Client: The target is a DUF306 domain-containing protein from Paracoccaceae: MRYLALLAVLAATPLSAQNFDGIYRPAGPAGEGWNCQVVGADGGAIAIRGELFQAVGSTCRLTNPIQIRRMEGMLFNGACESEGTQENHRFFLMLTPDGVVALRGDGAVINLARCPS

The starting binder is a nanobody: EVQLAESGGGLVEPGGSLRLSCAASGRTDGIGNMGWGRQAPGKQRELVATIFTNGNTHYVDSVKGRFTISRDNAKNTVYLQMNSLKPEDTAVYYCNALYDIGSGFLDDSWGQGTQVTVSS

This is the structural model for those sequences.
């Protein structure tokens, strides 16, 4: 009995050292009272799912990921749509103990806490 | 930018009532939820009540049943009716608004505060 040599095909894997996927609310007092149930609603939830950053009244597609060495952060290009209006932003996402911090290239920041599961 | 102006604070005896008002001005069309926080001497600011754009409300447990938040969207004004006031409600009360700064990023604005003092 002989094992056949299995030729391992190395497929290029996507750069995904961090998994940002989750359901979130604003961190701190401002996020208290959010119900964590309705993605995209005020007082509901904010979601990161695959390439999508889904916030209140806005959806951004995050592409061209760049892993930041020696930290749990990634840079993205973000194409955002709000009520038919398009905006493009640079995104930096970083894992935190309680969720994710998202920074935009214009300096805007949102701190996100994970919703209870 | 959103600017918030509080009014209605003052001195009241225990068991009394006050009504706080907060008018928003400036770029008000992006405002999501509005609310009230308070900060007692030597303590951190806590959010007390929030009213969301769909009219739903949230209260911290210590004020449930005594405080009522309401909103007049036409005037961009939020109110806090405070009944059955207790000495532990003594604090500076700050109006708060959470607003969209583009692409679903949220920022908050706080007013300068109005003093509420509950003492006999």
């Amino acid at each position: 009995m002989r094992y056949l040599a299995l030729l391992a095909v190395l497929a290029a894997t996507p750069l995904s050292a961090q998994n940002f996927d989750g359901i979130y609310r604003p961190a701190g007092p401002a996020g208290e009272g959010w119900n964590c149930q309705v993605v995209g609603a005020d007082g509901g939830a904010i979601a990161i799912r695959g390439e999508l950053f889904q916030a209140v009244g806005s959806t951004c597609r995050l592409t061209n990921p760049i892993q930041i060495r020696r930290m749990e952060g990634m840079l993205f290009n973000g194409a955002c749509e709000s009520e038919g209006t398009q905006e493009n932003h640079r995104f930096f996402l970083m894992l935190t103990p309680d969720g994710v911090v998202a920074l935009r290239g214009d300096g805007a920041v949102i701190n996100l806490a994970r919703c209870p599961s | 930018e959103v600017q918030l102006a509080e009014s209605g604070g003052g001195l009241v005896e225990p068991g009394g009532s006050l009504r706080l008002s907060c008018a928003a001005s400036g770029r008000t069309d992006g405002i999501g939820n509005m609310g009230w926080g308070r900060q007692a001497p030597g303590k951190q600011r806590e959010l007390v009540a929030t009213i969301f754009t769909n009219g739903n409300t949230h209260y911290v447990d210590s004020v449930k049943g005594r405080f009522t938040i309401s909103r007049d969207n036409a005037k961009n004004t939020v109110y806090l009716q405070m009944n059955s006031l207790k000495p532990e409600d003594t604090a500076v009360y700050y109006c708060n608004a959470l607003y969209d700064i583009g692409s679903g990023f949220l920022d908050d604005s706080w007013g300068q505060g109005t003093q509420v003092t509950v003492s006999s």

Numbering is sequential along each chain, with no antibody scheme. What is the site like?

Consultant: The target offers a largely hydrophobic strand surface around Phe53, Phe91 and Ile110, with Arg104, Glu87 and His89 nearby. Loops supply Gly33, Trp34 and Asp42, and helical Pro29, Ala30 and Glu32 complete the site. Every structure and binding effect here, however believable, is computed rather than measured.

Client: Say we engineer N33I+F105Y into the binder. Its CDR1 Asn33 hydrogen-bonds to target Asp42, and CDR3 Phe105 lies on the hydrophobic strands. Gain, loss or no real change?

Consultant: A large predicted loss, with no reliable pose. Isoleucine lacks a polar side chain and tyrosine brings a hydroxyl to a greasy surface; either could be responsible.

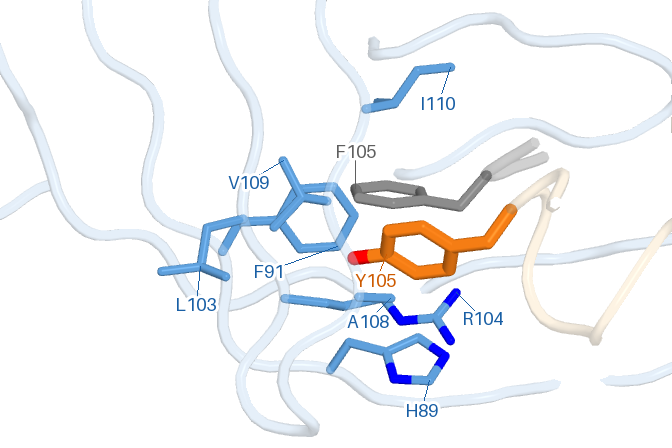
F105Y overlaid on the earlier pose near target Phe91 and Ile110, with the old side chain gray, the new orange and target residues blue. Only one of the repeated predictions is pictured each time, with dashes for its possible hydrogen bonds; the text counts only contacts that most of the models share.

Client: Assume F52L+L106I is introduced. CDR2 Phe52 rests against target Gly33, Trp34, Asp42 and Gly43, and CDR3 Leu106 against Trp34 and Ile110. Is binding predicted to drop?

Consultant: Yes, steeply, leaving the placement uncertain. Both replacements stay hydrophobic, so shape may matter.

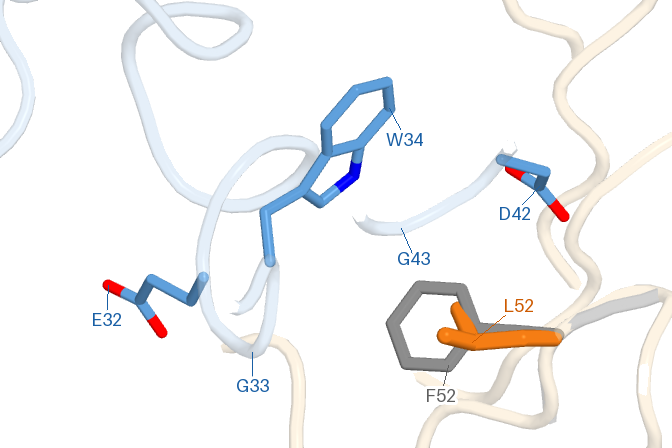
F52L overlaid near target Gly33, Trp34 and Asp42.

Client: After F52V, at that same loop contact, does the binder hold more or less avidly?

Consultant: Much less, the prediction suggests, with no dependable pose. Valine probably cannot cover the surface the ring does.

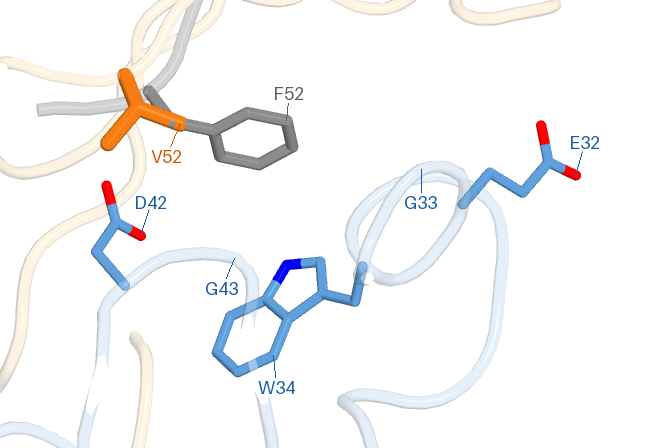
F52V overlaid near target Trp34 and Gly43.

Client: Say we make T53P in CDR2, where Thr53 hydrogen-bonds to target Asp42 through backbone and side chain. Gain, loss or neither?

Consultant: A large predicted loss, and no settled pose. Proline has neither a backbone NH nor a hydroxyl, which likely leaves the carboxylate short of partners.

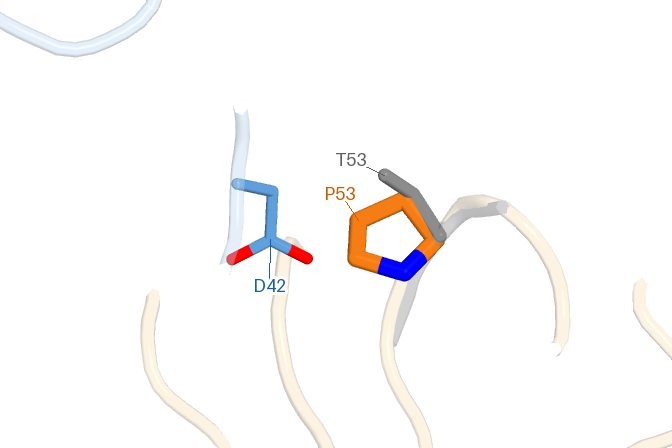
T53P overlaid beside target Asp42.

Client: Assume F52Y, keeping a ring against the target's Gly33 and Trp34. Is binding predicted to drop?

Consultant: Yes, sharply, with no trustworthy placement. Aromaticity seems insufficient; perhaps the hydroxyl has no room.

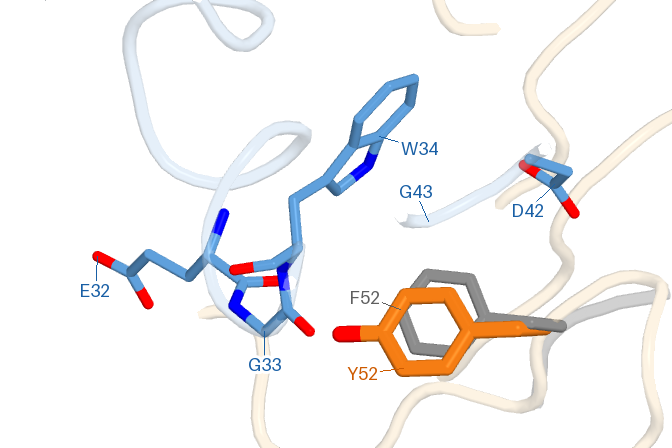
F52Y overlaid near target Gly33 and Trp34.

Client: With F52L alone at that contact, is binding more or less avid?

Consultant: Far less in the prediction, again without a reliable pose. Leucine, likely a poor match for the flat ring, does this unaided, so L106I remains unjudged.

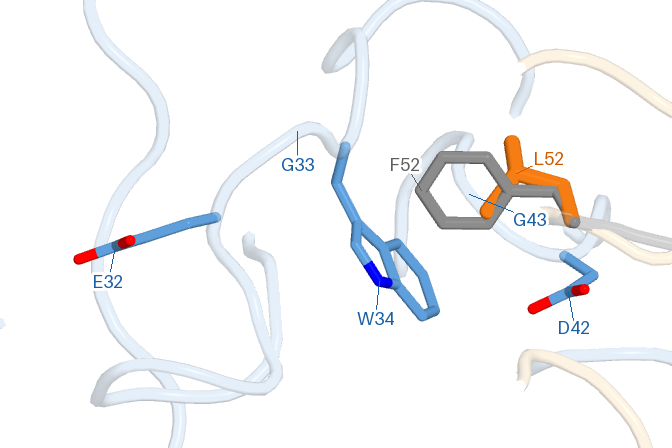
F52L overlaid near target Trp34 and Asp42.

Client: Say we introduce G102R in CDR3, where Gly102's backbone hydrogen-bonds to target Arg104. Gain, loss or neither?

Consultant: A predicted loss, with the pose in doubt. Arginine may restrict the loop or repel Arg104.

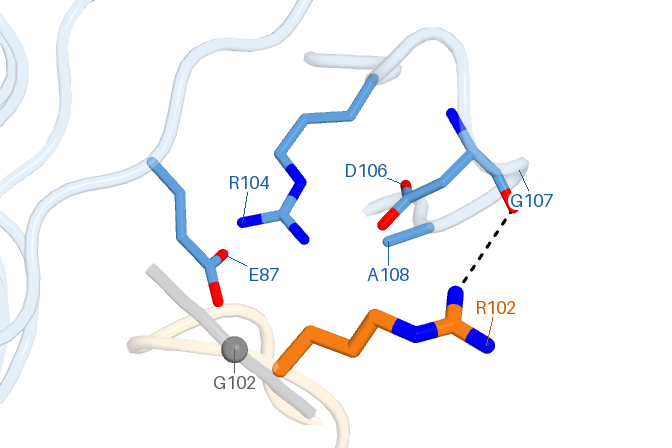
G102R near target Glu87, Arg104 and Asp106.

Client: Assume S103L+F105Y. CDR3 Ser103 hydrogen-bonds to target Ser58, Glu87 and His89 and touches Cys80, while Phe105 covers the strands. Is binding predicted to drop?

Consultant: Yes, heavily, and no clear pose emerges. Leucine removes a bonding hydroxyl and tyrosine adds one among hydrophobic groups, but their effects cannot be separated.

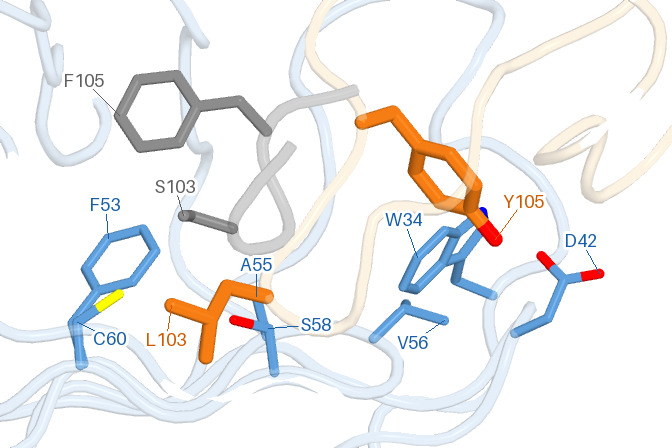
S103L+F105Y overlaid near target Phe53, Ser58 and Cys60.

Client: CDR3 Ile101 also bonds to target Arg104 through its backbone. After I101E, more or less avid?

Consultant: Much less, as predicted, with no credible placement. Opposite charges are no guarantee; glutamate may disturb the loop shape behind that bond.

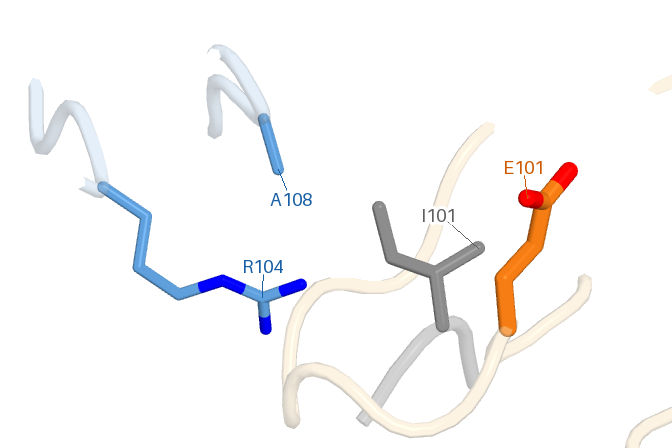
I101E overlaid near target Arg104 and Ala108.

Client: Say we make F105W, enlarging the ring that lies on target Phe53, Phe91 and Ile110. Gain, loss or neither?

Consultant: No real predicted change, so the start remains the working design. Tryptophan keeps those contacts and adds target Leu103, while binder Gly104 and Leu106 reach Val56. Binder His58 leaves Glu32 and Ser103 leaves Cys80, perhaps offsetting that.

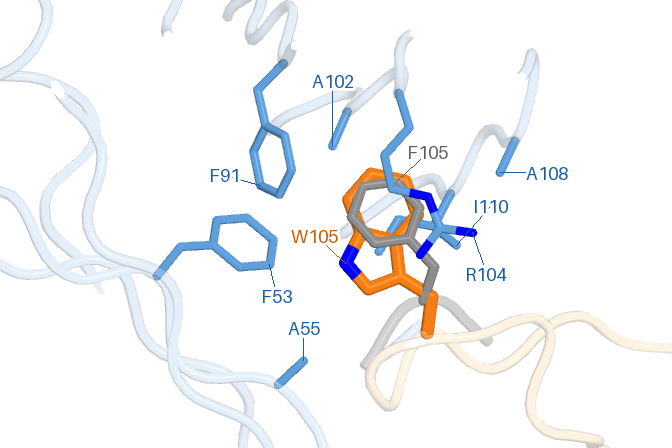
F105W among target Phe53, Phe91 and Ile110.

Client: Assume G30S, where CDR1 Gly30 has no lasting target contact. Is binding predicted to drop?

Consultant: No, it's predicted to rise, and this candidate becomes the working design. Serine makes no steady contact either, so contacts don't explain it; it may steady the loop.

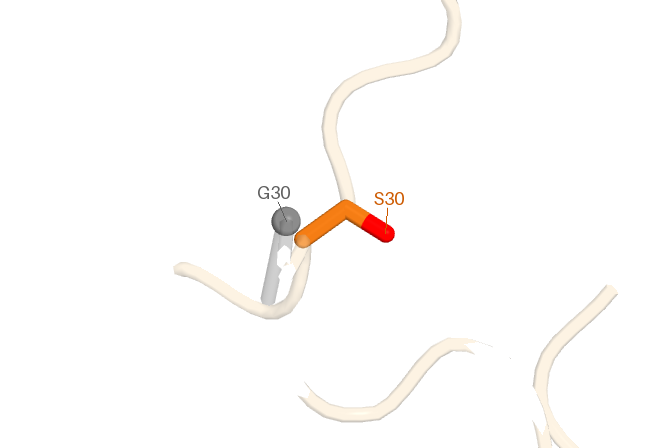
G30S, with no target residue close enough to draw.

Client: CDR1 Gly32 grazes target Asp42, and Phe52 covers the target's loop patch. After G32L+F52L, more or less avid?

Consultant: Less, according to the prediction. Binder Leu32 meets Asp42 and Val56, and Phe105 reaches Leu103, but Leu52 only skims Asp42 and Gly43. Hydrogen bonds from binder Asn33 and Thr53 to Asp42 disappear. Losing the ring is the likely cause, given F52L alone.

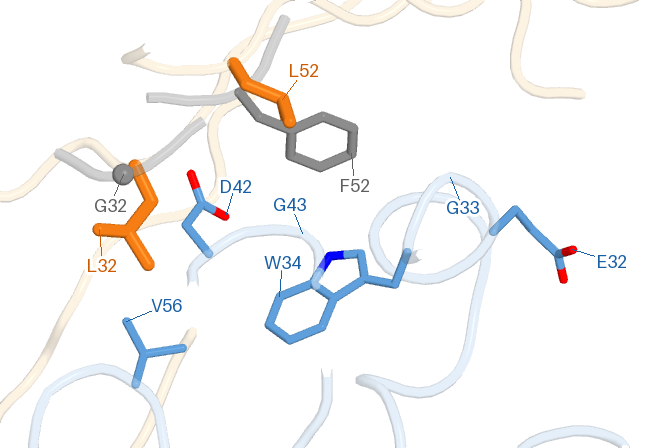
G32L+F52L near target Trp34, Asp42 and Val56.

Client: Say we introduce S103R, replacing the serine bonded to target Ser58, Glu87 and His89. Gain, loss or neither?

Consultant: No real predicted change, so it isn't kept. Arginine retains the Ser58 backbone bond, forms a salt bridge with Glu87 and touches Ser82, but gives up His89 and Cys80. With contacts shifting elsewhere too, it looks like an even trade.

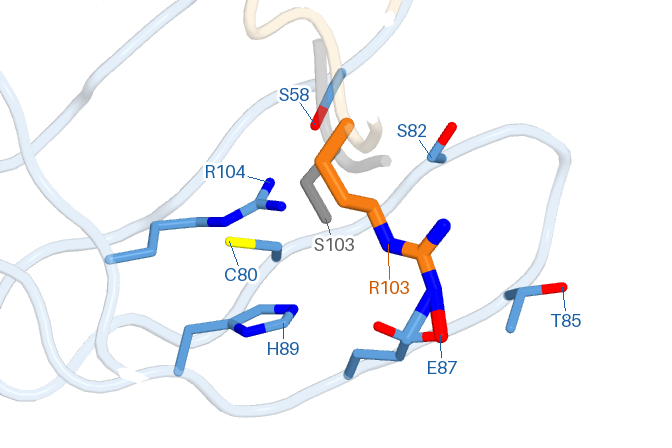
S103R near target Ser82, Glu87 and His89.

Client: Assume F52N, replacing the ring against target Gly33 and Trp34. Is binding predicted to drop?

Consultant: Yes, greatly, with no dependable pose. A small polar amide presumably cannot supply that broad nonpolar face.

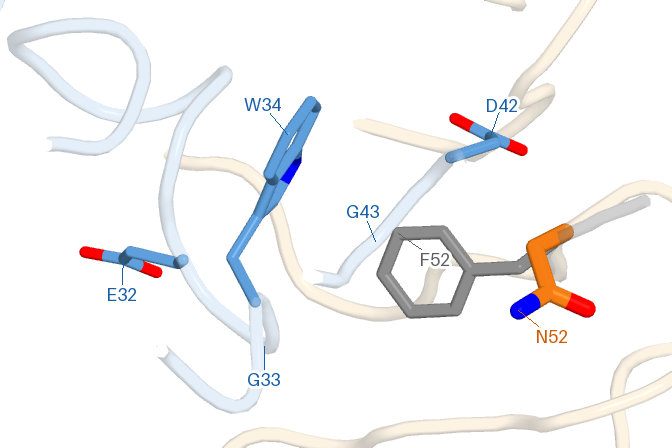
F52N overlaid near target Gly33, Trp34 and Gly43.

Client: Binder Asn33 bonds to target Asp42, and CDR2 His58 touches Glu32 and Gly33. After N33S+H58Y, more or less avid?

Consultant: Much more, the prediction says, and both join the working design. Ser33 merely brushes Asp42, Tyr58 lies against Gly33, and binder framework Leu47 gains Glu32. The larger ring may suit glycine's exposed backbone, but neither replacement can take sole credit.

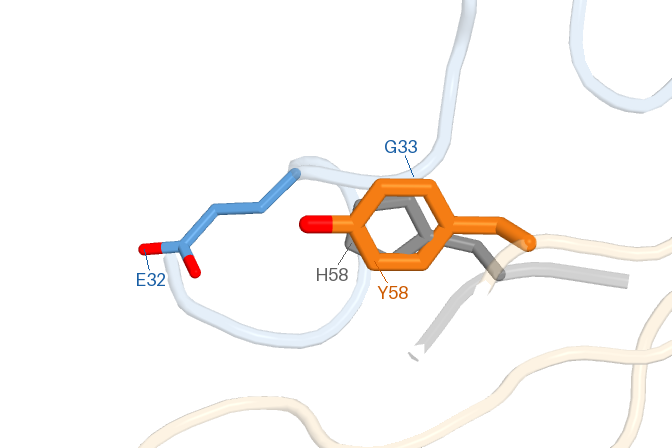
H58Y beside target Glu32 and Gly33.

Client: Say we make L98F in CDR3, where Leu98 touches target Ala30 and Trp34. Gain, loss or neither?

Consultant: No real predicted change, so leucine stays. The ring keeps Ala30 and swaps Trp34 for Pro26 and Gly31. Binder Leu47 and Trp110 gain Ala30 while Leu106 loses Ile110, so the bulk seems only to redistribute packing.

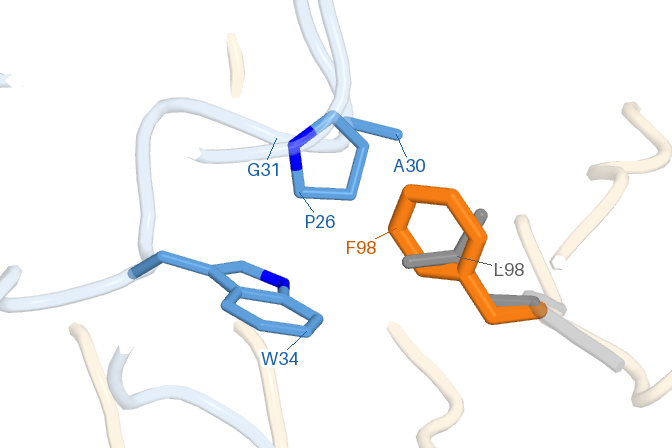
L98F among target Pro26, Ala30, Gly31 and Trp34.

Client: Assume D100S, where CDR3 Asp100 has no steady target contact. Is binding predicted to drop?

Consultant: No, it's predicted to rise, and the working design takes it. Serine has no steady partner either, and binder Ser103 loses its backbone bond to target Ser58. Contacts don't account for this; shedding negative charge might help near an acidic site.

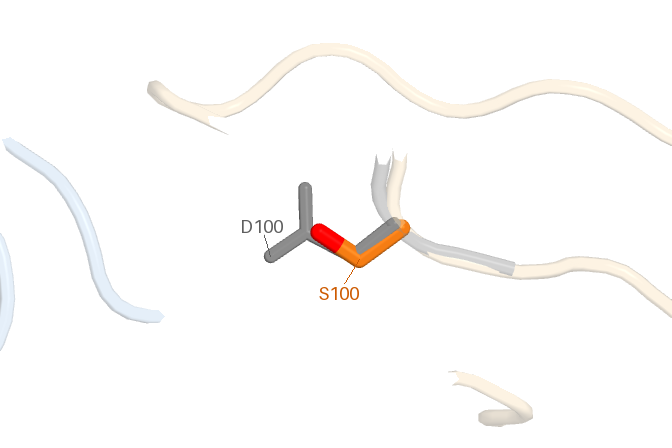
D100S, with no target residue within drawing range.

Client: Binder Tyr58 lies against target Gly33. After Y58L, more or less avid?

Consultant: Far less, by prediction. Leucine still touches Gly33, but binder Phe52 loses Trp34. A ring here, histidine or tyrosine, may help seat Phe52.

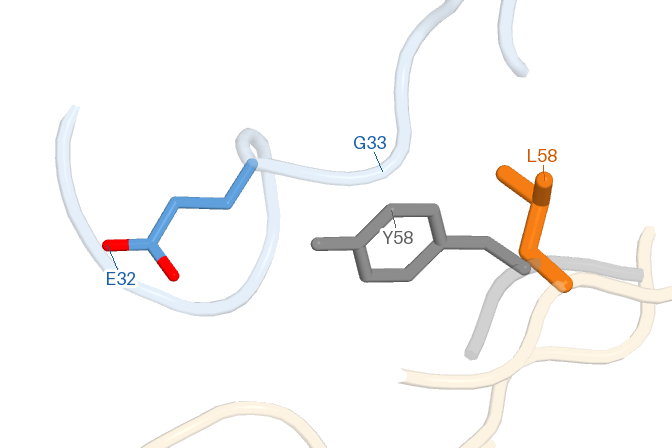
Y58L beside target Glu32 and Gly33.

Client: Say we engineer N96S+F105T. CDR3 Asn96 grazes target Ala30, and Phe105 covers the hydrophobic strands. Gain, loss or neither?

Consultant: A large predicted loss, with no reliable pose. Threonine probably leaves that surface uncovered, though N96S may contribute.

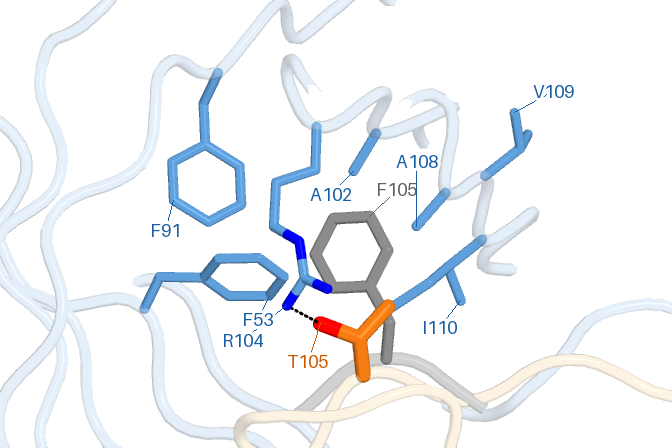
F105T overlaid near target Phe53, Phe91 and Ile110.

Client: Which design comes out best?

Consultant: The one carrying G30S+N33S+H58Y+D100S, predicted to bind far better than the start, with a confidently modelled interface: EVQLAESGGGLVEPGGSLRLSCAASGRTDSIGSMGWGRQAPGKQRELVATIFTNGNTYYVDSVKGRFTISRDNAKNTVYLQMNSLKPEDTAVYYCNALYSIGSGFLDDSWGQGTQVTVSS

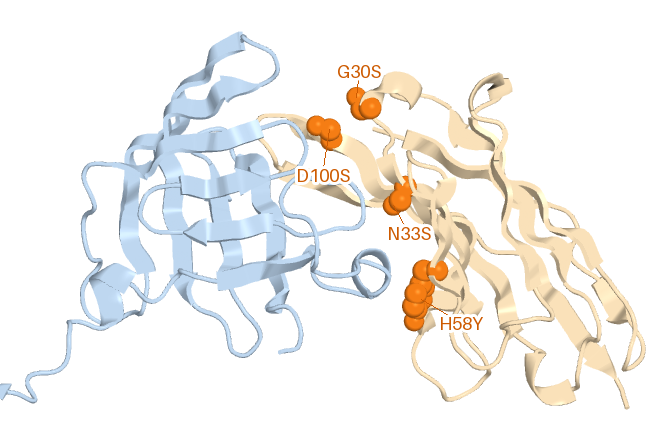
The final complex, target pale blue and binder pale orange, with changed side chains as orange spheres.

Client: So what does this target want from a binder?

Consultant: The predictions favor phenylalanine at binder position 52 against target Gly33 and Trp34, Thr53 donating hydrogen bonds to Asp42, and a ring at 58, tyrosine in the best design. On the strands they favor a large aromatic at binder position 105, phenylalanine or tryptophan, with Ile101 and Gly102 presenting backbone to target Arg104, and serine or arginine at 103 engaging Glu87. Serines at binder positions 30 and 100 appear to help indirectly, and Ser33 works alongside Tyr58.

They disfavor every replacement tried at 52, even tyrosine, as well as proline at 53, leucine at 58, glutamate at 101 and arginine at 102. Tyrosine and threonine at 105 are suspect, though seen only alongside other replacements.